# Nanobody variants against a Clostridium DUF5659 protein

The binder covered a surface made of the target's N-terminal strand, the loop following it and a neighbouring helical face. This patch offered exposed backbone, hydrophobic side chains and several charged groups. The target was a DUF5659 domain-containing protein from Clostridium, and the binder was a nanobody (VHH).

Target sequence: MTLNIFDNDVACLLLSSNINSLEFEIVKSDDNIVFFKFELDEDCYQDALKLIEKYKVGEVEVNLRKYNFNRKALLKKISRLKNAQ

Starting binder sequence: QLQLQESGPGLVKPSETLSLTCTVSGGSISSSNYNWGWIRQPPGKGLEWIGDIYVGVFTKYNPSLENRVTISVDTSKNQFSLKLSSVTAADTAVYYCARSRNLDFPSLLGGVRGQGTLVTVSS

Co-folded model of the target and the binder:
Amino acid sequence: MTLNIFDNDVACLLLSSNINSLEFEIVKSDDNIVFFKFELDEDCYQDALKLIEKYKVGEVEVNLRKYNFNRKALLKKISRLKNAQ
Amino acid sequence: QLQLQESGPGLVKPSETLSLTCTVSGGSISSSNYNWGWIRQPPGKGLEWIGDIYVGVFTKYNPSLENRVTISVDTSKNQFSLKLSSVTAADTAVYYCARSRNLDFPSLLGGVRGQGTLVTVSS
């Protein structure tokens, strides 16, 4: 199942969660919009939606060191994609 | 008072792109509390989820339609749109735009929706 994430904070939240083995790619659309395409099995898809619901209402919890590590890694990947012109 | 109104051509030729717009009044599509999306009901069949968007955050599409569907947003007009490419007679249905507070799949069936618009795919 495909979940397309446009928000960098939400993408980083998913990667920093307890959801197992998240596979994603960074996609640059024809409009130069960068987004994160997650391919998830049904259980992981439901877990991701539940986590985003908590984010939406301001009740999400995340390991701060794991989030900061993943955010730095994610931003490096985005920068390399933008510079690969 | 929130209102959703579908607009677009009622007749589309096979192989062409179905294009619909939902105009929202009495609320903002940029609200962080809601998803916005499309469902349809083919003649004599049940409701089918097409896809939805949490504006600025994510999109999700029905896997059976994923390669043909695009949902987009125009926040300046408070509108969101459906494009469904390469249509066939199987795409003939009543199309509804909808809002939902829930992110569960299918997220839009219990939410607020428009009156619906019939789109016929025919030569």
């Amino acid at each position: 199942m495909t979940l397309n994430i446009f928000d960098n904070d939400v993408a980083c939240l998913l990667l920093s969660s307890n959801i197992n083995s998240l596979e994603f790619e960074i996609v640059k659309s024809d409009d130069n919009i960068v987004f994160f395409k997650f391919e998830l099995d049904e259980d992981c898809y439901q877990d991701a939606l539940k986590l985003i619901e908590k984010y939406k209402v301001g009740e999400v919890e995340v390991n701060l060191r794991k989030y900061n590590f993943n955010r730095k890694a994610l931003l490096k990947k985005i920068s390399r994609l933008k510079n690969a012109q | 008072q929130l209102q959703l109104q579908e607009s677009g051509p009622g007749l589309v030729k096979p192989s062409e792109t179905l294009s619909l717009t939902c105009t929202v009044s009495g609320g903002s599509i940029s609200s962080s509390n809601y998803n916005w999306g499309w469902i349809r009901q083919p003649p004599g069949k049940g409701l089918e989820w097409i896809g939805d968007i949490y504006v600025g955050v994510f999109t999700k599409y029905n896997p059976s339609l994923e390669n043909r569907v695009t949902i987009s947003v125009d926040t300046s007009k408070n509108q969101f749109s459906l494009k469904l490419s390469s249509v066939t007679a199987a795409d003939t249905a009543v199309y509804y735009c909808a809002r939902s507070r829930n992110l569960d799949f299918p997220s839009l069936l219990g939410g607020v929706r428009g009156q619906g618009t019939l789109v016929t795919v025919s030569s």

Residues were numbered sequentially along each chain, without an antibody numbering scheme. In the starting model, the binder's CDR2 ran alongside target Asn4 and Phe6 and reached across to the helical face, while CDR1 and CDR3 met the target around Lys56. All structures were predicted, and each outcome came from comparing how the modelled interfaces scored, with nothing measured. Every variant was made from, and judged against, the best binder so far, called the parent sequence.

## 1. T59M and R101N

In CDR2, binder Thr59 paired its backbone with target Asn4, made a further hydrogen bond to it and lay against Phe6. In CDR3, Arg101 had a backbone hydrogen bond with target Lys56. The variant scored below the parent sequence and could not be placed reliably on the target. Losing the threonine hydroxyl may have mattered, but the edits were not separated.

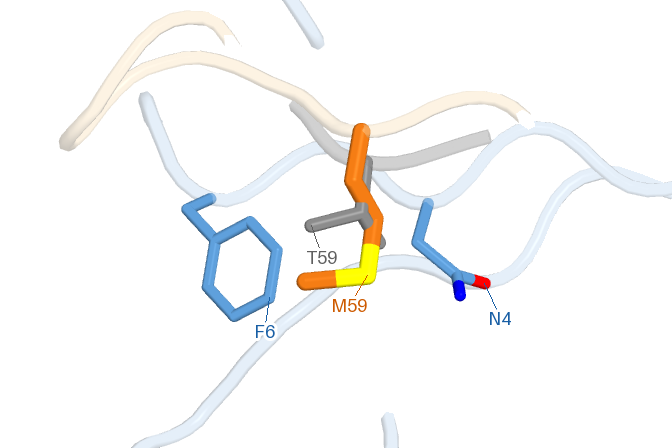
T59M beside target Asn4 and Phe6, with the old side chain in gray, the new one in orange and target residues in blue. Only one of the repeated predictions is pictured each time, with dashes for its possible hydrogen bonds; only those that persist from model to model count as bonds in the text.

## 2. S32G and K60A

Ser32 in CDR1 only grazed target Lys56, whereas Lys60 in CDR2 rested on target Tyr45 and Leu49. Trimming both was predicted to weaken binding. No dependable pose emerged. Alanine probably could not replace the long hydrocarbon stem of lysine, though glycine may also have loosened CDR1.

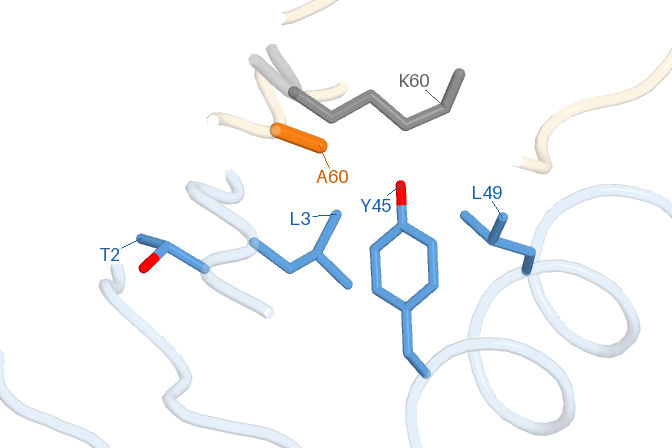
K60A with target Thr2, Leu3, Tyr45 and Leu49.

## 3. Y54V

Tyr54 in CDR2 leaned against target Lys56. Exchanging it for valine gave a predicted loss and left the binder's position uncertain. An aromatic ring offers a broad face for a lysine chain to lie along, and valine was probably too short to do the same.

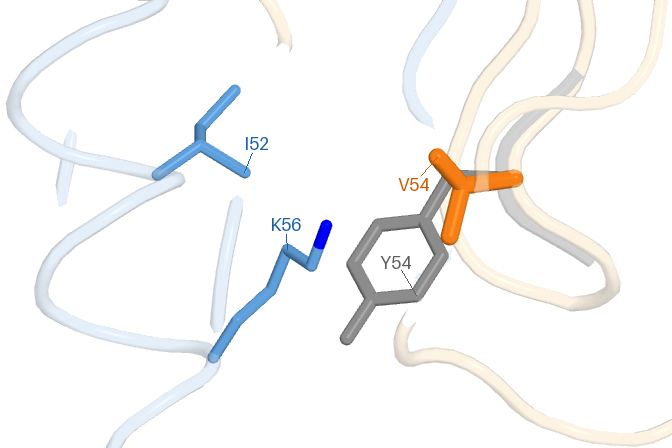
Y54V with target Ile52 and Lys56.

## 4. F105M

Phe105 in CDR3 touched Met1, at the very start of the target chain. With methionine in its place, the binder scored below the parent sequence. The complex was too uncertain to show why, but keeping a hydrophobic side chain was evidently not enough.

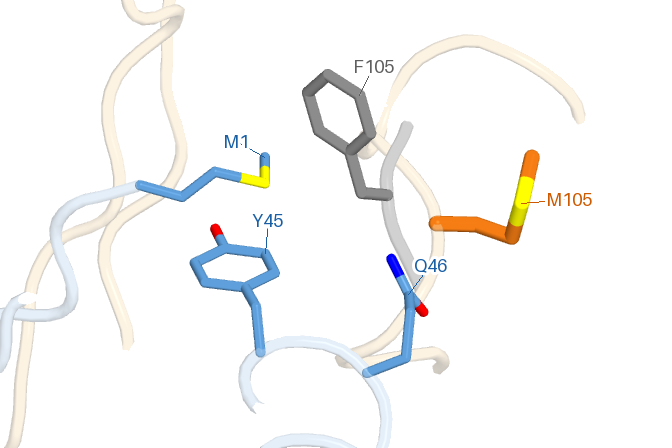
F105M laid onto the parent sequence's pose, with target Met1, Tyr45 and Gln46.

## 5. L103D

Leu103 in CDR3 sat against target Ile52 and Glu53 on the helical face. Aspartate here was predicted to weaken binding. Its contacts could not be assigned, but it plausibly gave up hydrophobic packing while bringing a negative charge near target Glu53.

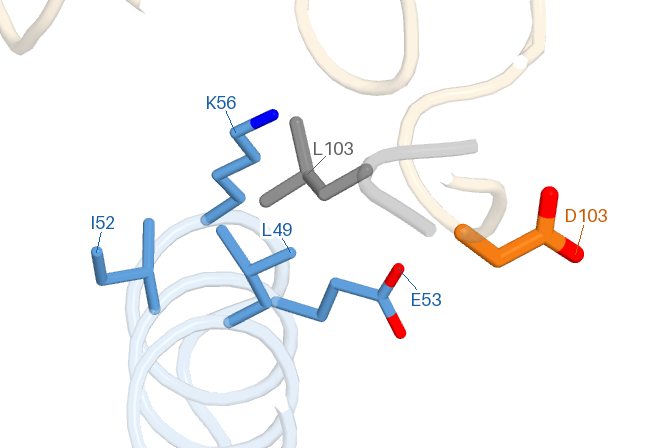
L103D with target Leu49, Ile52, Glu53 and Lys56.

## 6. Y54Q and F58Y

These edits changed two CDR2 rings: Tyr54, which lay on target Lys56, and Phe58, which nestled among target Leu3, Ile5 and Ile52. The result was a large predicted loss, with no well-defined complex. Glutamine removed an aromatic surface, and tyrosine added a hydroxyl in nonpolar surroundings. Either could have been costly.

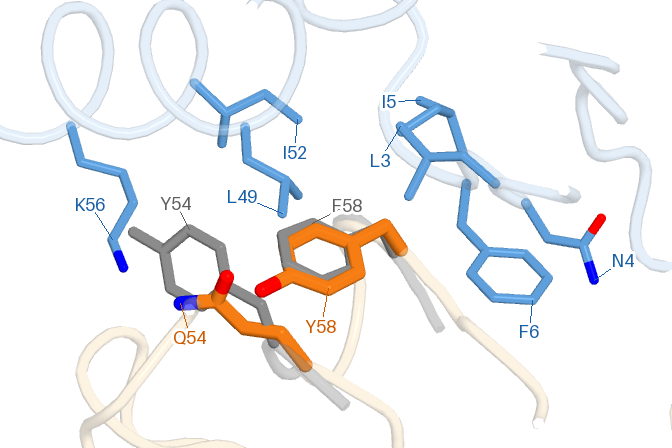
F58Y and Y54Q with target Leu3, Ile5, Ile52 and Lys56 among the surrounding residues.

## 7. L103R

Arginine replaced binder Leu103, the neighbour of target Ile52 and Glu53. This variant scored below the parent sequence. A salt bridge to target Glu53 was chemically conceivable, but there was no trustworthy pose to support one. Since both charges had now fared worse than leucine, nonpolar packing seemed the more useful feature here.

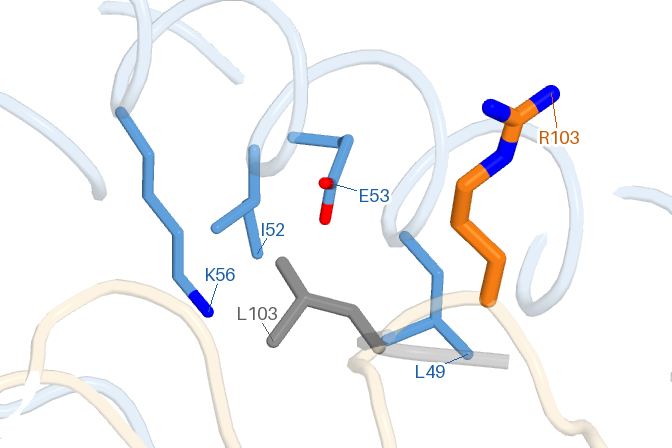
L103R with target Leu49, Ile52, Glu53 and Lys56.

## 8. F58S

Binder Phe58 bridged Leu3 and Ile5 on the target strand and Ile52 on the helix. Reducing it to serine was predicted to weaken binding greatly. The binder no longer settled into a clear position, probably because a small polar group left this hydrophobic patch unfilled.

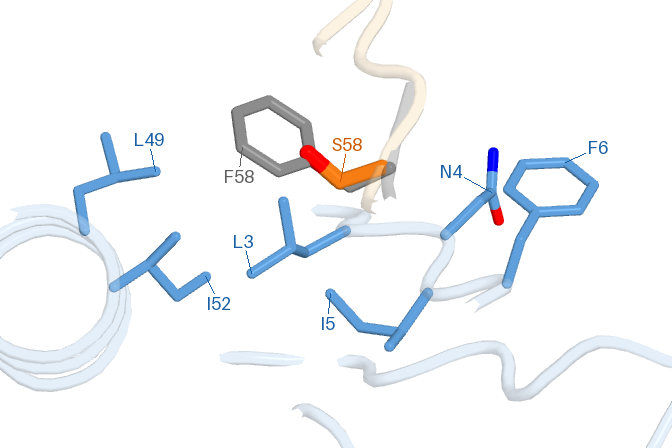
F58S superimposed on the parent sequence's pose, with target Leu3, Asn4, Ile5, Phe6, Leu49 and Ile52.

## 9. Y54Q

Here glutamine alone replaced binder Tyr54, the ring against target Lys56. The variant scored far below the parent sequence, and its contacts were unresolved. This edit could thus account for the loss in variant 6, leaving the effect of F58Y unknown. Valine had cost less, suggesting that nonpolar character mattered as well as reach.

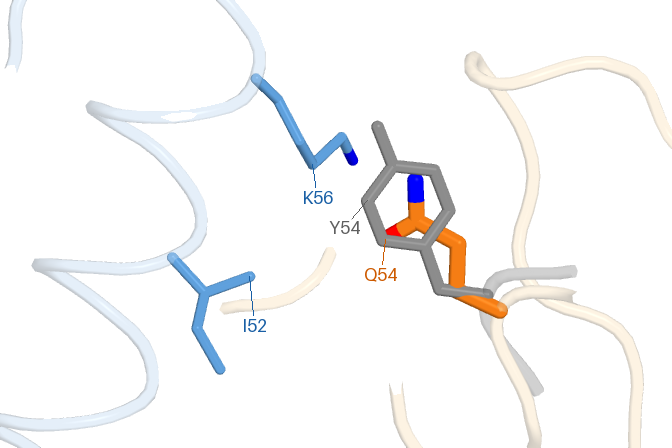
Y54Q with target Ile52 and Lys56.

## 10. N35D

Asn35 in CDR1 had no consistent contact with the target. Changing it to the similarly shaped aspartate brought a predicted loss and an uncertain pose. Direct contacts did not explain this, though the new charge might have disturbed the binder's own loops.

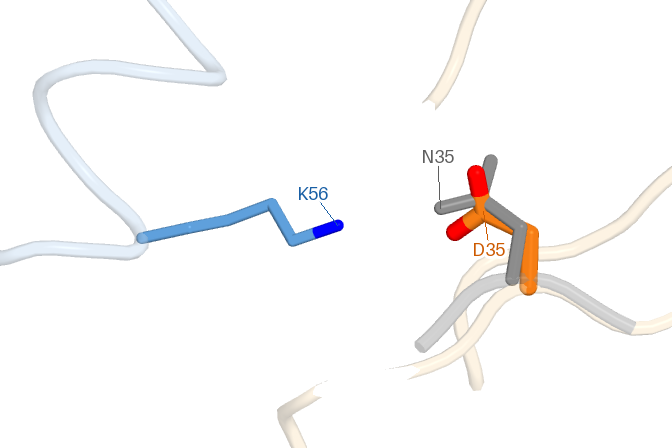
N35D with target Lys56.

## 11. Y34K

Tyr34 in CDR1 made only glancing contact with target Lys56. The lysine variant scored below the parent sequence, without a convincing placement. The ring may have supported nearby binder loops, or the added positive charge may have been unwelcome near the target's lysine. The starting binder remained the parent sequence.

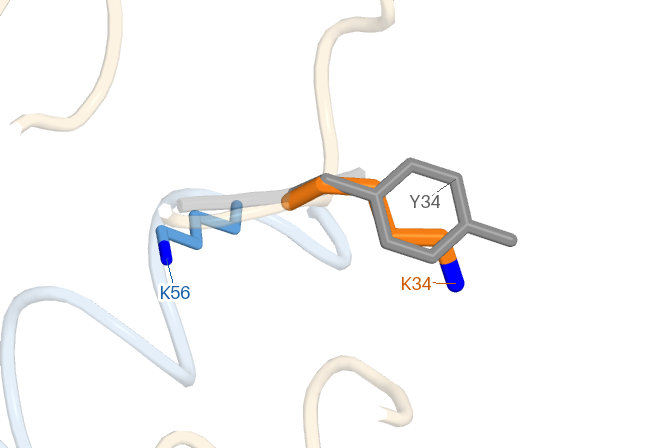
Y34K with target Lys56.

## 12. V57I

Val57 in CDR2 formed a backbone-to-backbone hydrogen bond with target Phe6 and touched Val10. Isoleucine was predicted to strengthen binding. It kept those interactions and also reached target Asp7, while binder Phe105 gained contact with target Tyr45. The extra carbon probably filled space while preserving the β-branched shape that suits an extended backbone. V57I was carried forward.

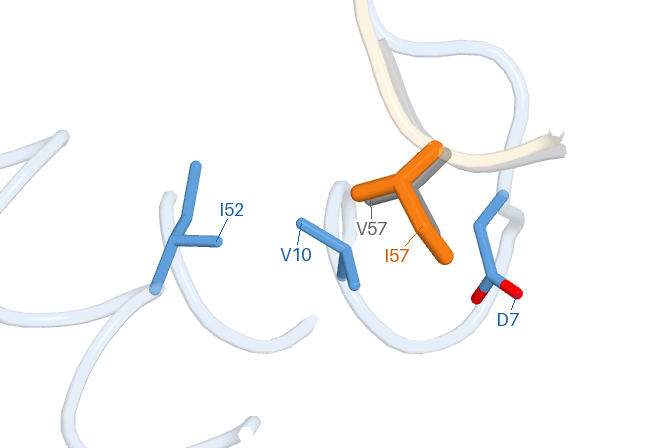
V57I with target Asp7, Val10 and Ile52.

## 13. F105E and G110N

Both edits fell in CDR3. In the parent sequence, Phe105 lay against target Met1 and Tyr45 and had a backbone hydrogen bond with Gln46, while binder Gly110 made no lasting target contact. Together the edits gave a large predicted gain, and both were kept.

Binder Glu105 packed against target Tyr45 and hydrogen-bonded to it, whereas Asn110 found no steady partner on the target. Binder Leu103 added a backbone hydrogen bond with target Glu53, and framework Glu66 regained the packing on target Thr2 seen at the start. CDR3 may have seated itself better, but neither edit could be credited alone.

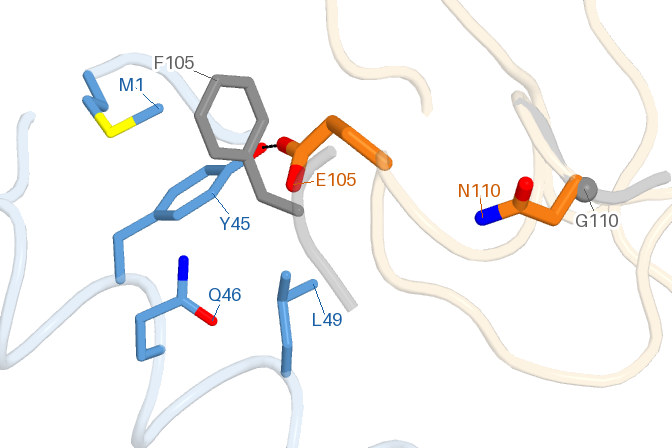
F105E and G110N with target Met1, Tyr45, Gln46 and Leu49.

## 14. Y54L and T59I

Binder Tyr54 now touched target Ile52 as well as Lys56, and binder Thr59 still engaged target Asn4 and Phe6. The double variant scored far below the parent sequence.

Leu54 reached only target Lys56. Ile59 preserved the backbone pairing and the packing on target Phe6, but lost the additional hydrogen bond to Asn4. Elsewhere, binder Glu66 lost its packing on target Thr2, and binder Leu103 and Glu105 lost their hydrogen bonds to target Glu53 and Tyr45. The disturbance appeared to spread beyond CDR2.

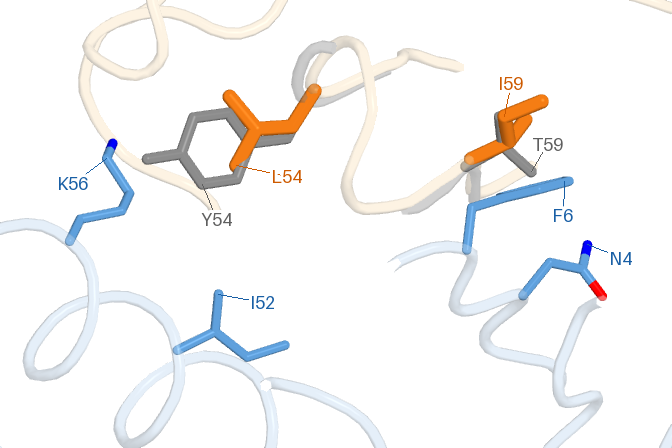
T59I and Y54L with target Asn4, Phe6, Ile52 and Lys56.

## 15. T59I

This variant changed only binder Thr59, the partner of target Asn4 and Phe6. A large predicted loss followed. Isoleucine retained the backbone pairing and packing, and only the additional hydrogen bond to target Asn4 disappeared. Both side chains are β-branched, so the comparison pointed to the threonine hydroxyl, although added bulk may have contributed. The share of Y54L in the previous loss remained unknown.

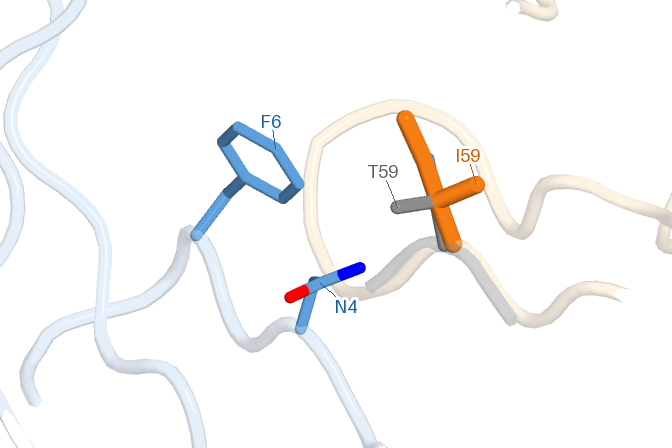
T59I with target Asn4 and Phe6.

## 16. L103V

Binder Leu103 covered target Ile52 and Glu53 and had a backbone hydrogen bond with the latter. Shortening it to valine was predicted to weaken binding sharply. Val103 touched target Leu49 instead, and binder Glu66 lost its packing on target Thr2. Hydrophobicity alone therefore seemed insufficient, and the site probably needed the length and shape of leucine.

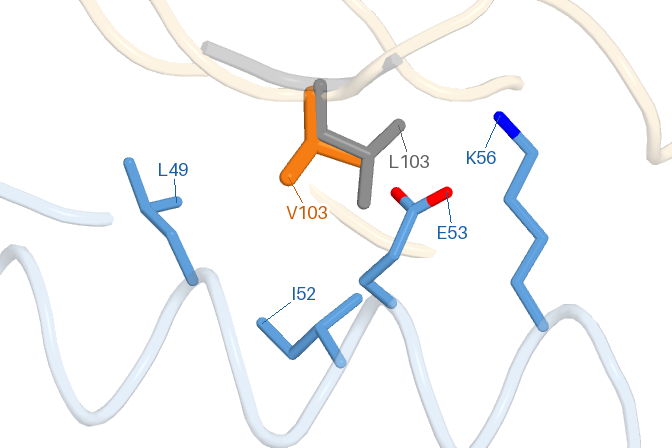
L103V with target Leu49, Ile52, Glu53 and Lys56.

## 17. F58N and Y61R

In CDR2, Phe58 sat among target Leu3, Ile5, Leu49 and Ile52, while Tyr61 merely brushed target Asn4. The variant scored far below the parent sequence and yielded no reliable complex. As with F58S, a small polar residue in the hydrophobic patch was a likely cause, but an effect of Y61R could not be excluded.

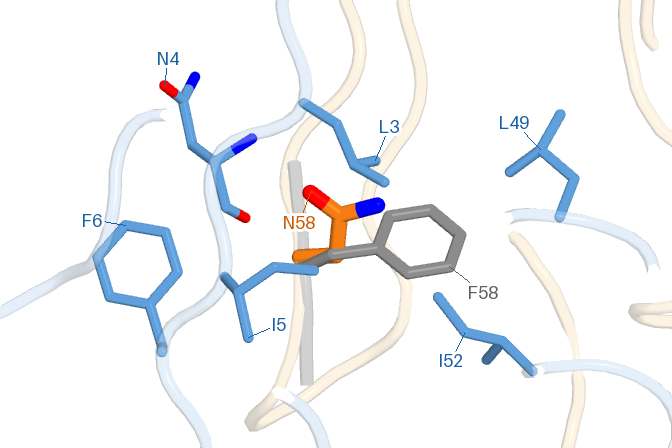
F58N overlaid on the parent sequence's pose, with target Leu3, Asn4, Ile5, Phe6, Leu49 and Ile52.

## 18. T59K and D104K

Binder Thr59 hydrogen-bonded to target Asn4 and touched Phe6, and Asp104 in CDR3 lay close to the similarly charged target Glu53. Placing lysine at both positions produced a large predicted loss.

Lys104 removed the like-charge pairing but scarcely reached target Glu53. Lys59 kept the backbone pairing and packing without the additional bond to target Asn4. Binder Tyr54 also lost contact with target Ile52, and binder Arg101 and Leu103 lost their backbone hydrogen bonds. The missing hydroxyl echoed T59I, though D104K could not be judged separately.

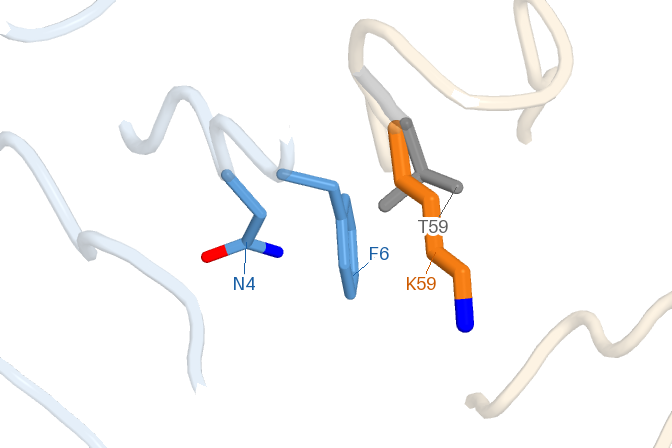
T59K with target Asn4 and Phe6.

## 19. E105V

Glu105 in CDR3 rested on target Tyr45 and hydrogen-bonded to it. The valine variant scored above the parent sequence and replaced it. Val105 made no persistent target contact, so the contacts did not explain the gain. One possibility was that the glutamate's hydrogen bond had not repaid the cost of partly withdrawing a charge from water.

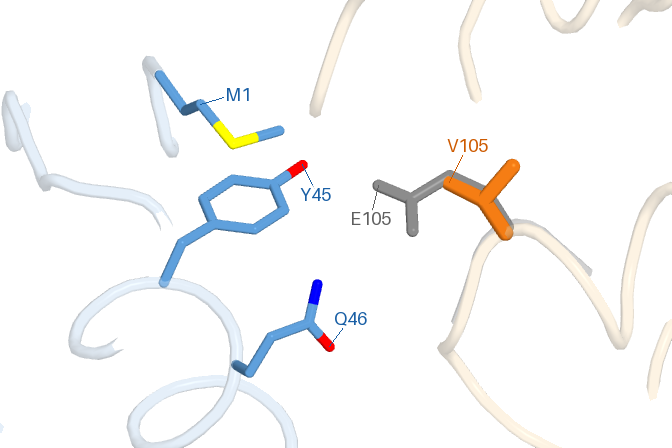
E105V with target Met1, Tyr45 and Gln46.

## The resulting design

Variant 19 was the best overall, carrying V57I, F105V and G110N relative to the start. It scored far above the starting binder, and its interface was predicted with confidence.

Final binder sequence: QLQLQESGPGLVKPSETLSLTCTVSGGSISSSNYNWGWIRQPPGKGLEWIGDIYVGIFTKYNPSLENRVTISVDTSKNQFSLKLSSVTAADTAVYYCARSRNLDVPSLLNGVRGQGTLVTVSS

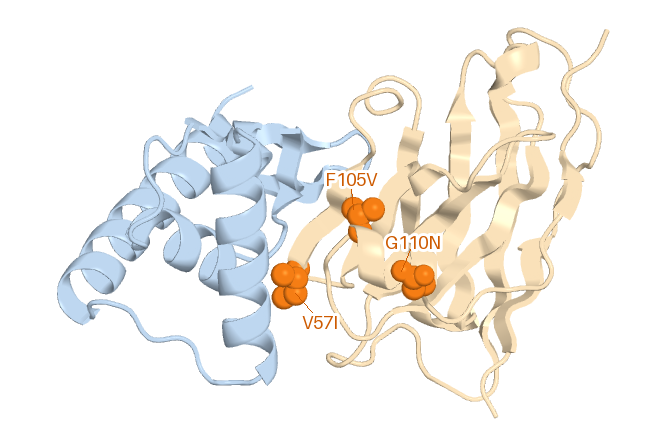
The whole final complex, with the target in pale blue, the binder in pale orange and side chains that differ from the start as orange spheres.

## What this target wants from a binder

The predictions favored an interface built on CDR2, with binder positions 57 and 59 pairing their backbones with target Phe6 and Asn4. Isoleucine was preferred to valine at 57, and threonine was preferred at 59, probably for its hydroxyl. Binder Phe58 supplied a large nonpolar ring between strand and helix, and binder Tyr54 laid an aromatic face on target Ile52 and Lys56. Binder Lys60 extended the packing over target Leu3, Tyr45 and Leu49, although it was never edited alone.

In CDR3, the models favored leucine at 103, against target Ile52 and Glu53. With Asn110 present, valine was preferred to glutamate at 105 despite giving up a hydrogen bond. Binder Asn33 and Arg101 held target Lys56 through backbone hydrogen bonds, while framework Pro63 and Glu66 met target Met1 and Thr2.

The predictions argued against small polar residues at binder position 58, valine or glutamine at 54, loss of the hydroxyl at 59, charged or shorter side chains at 103, and methionine at 105. They also disfavored the charges tried at binder Tyr34 and Asn35, even though those residues had little or no contact with the target.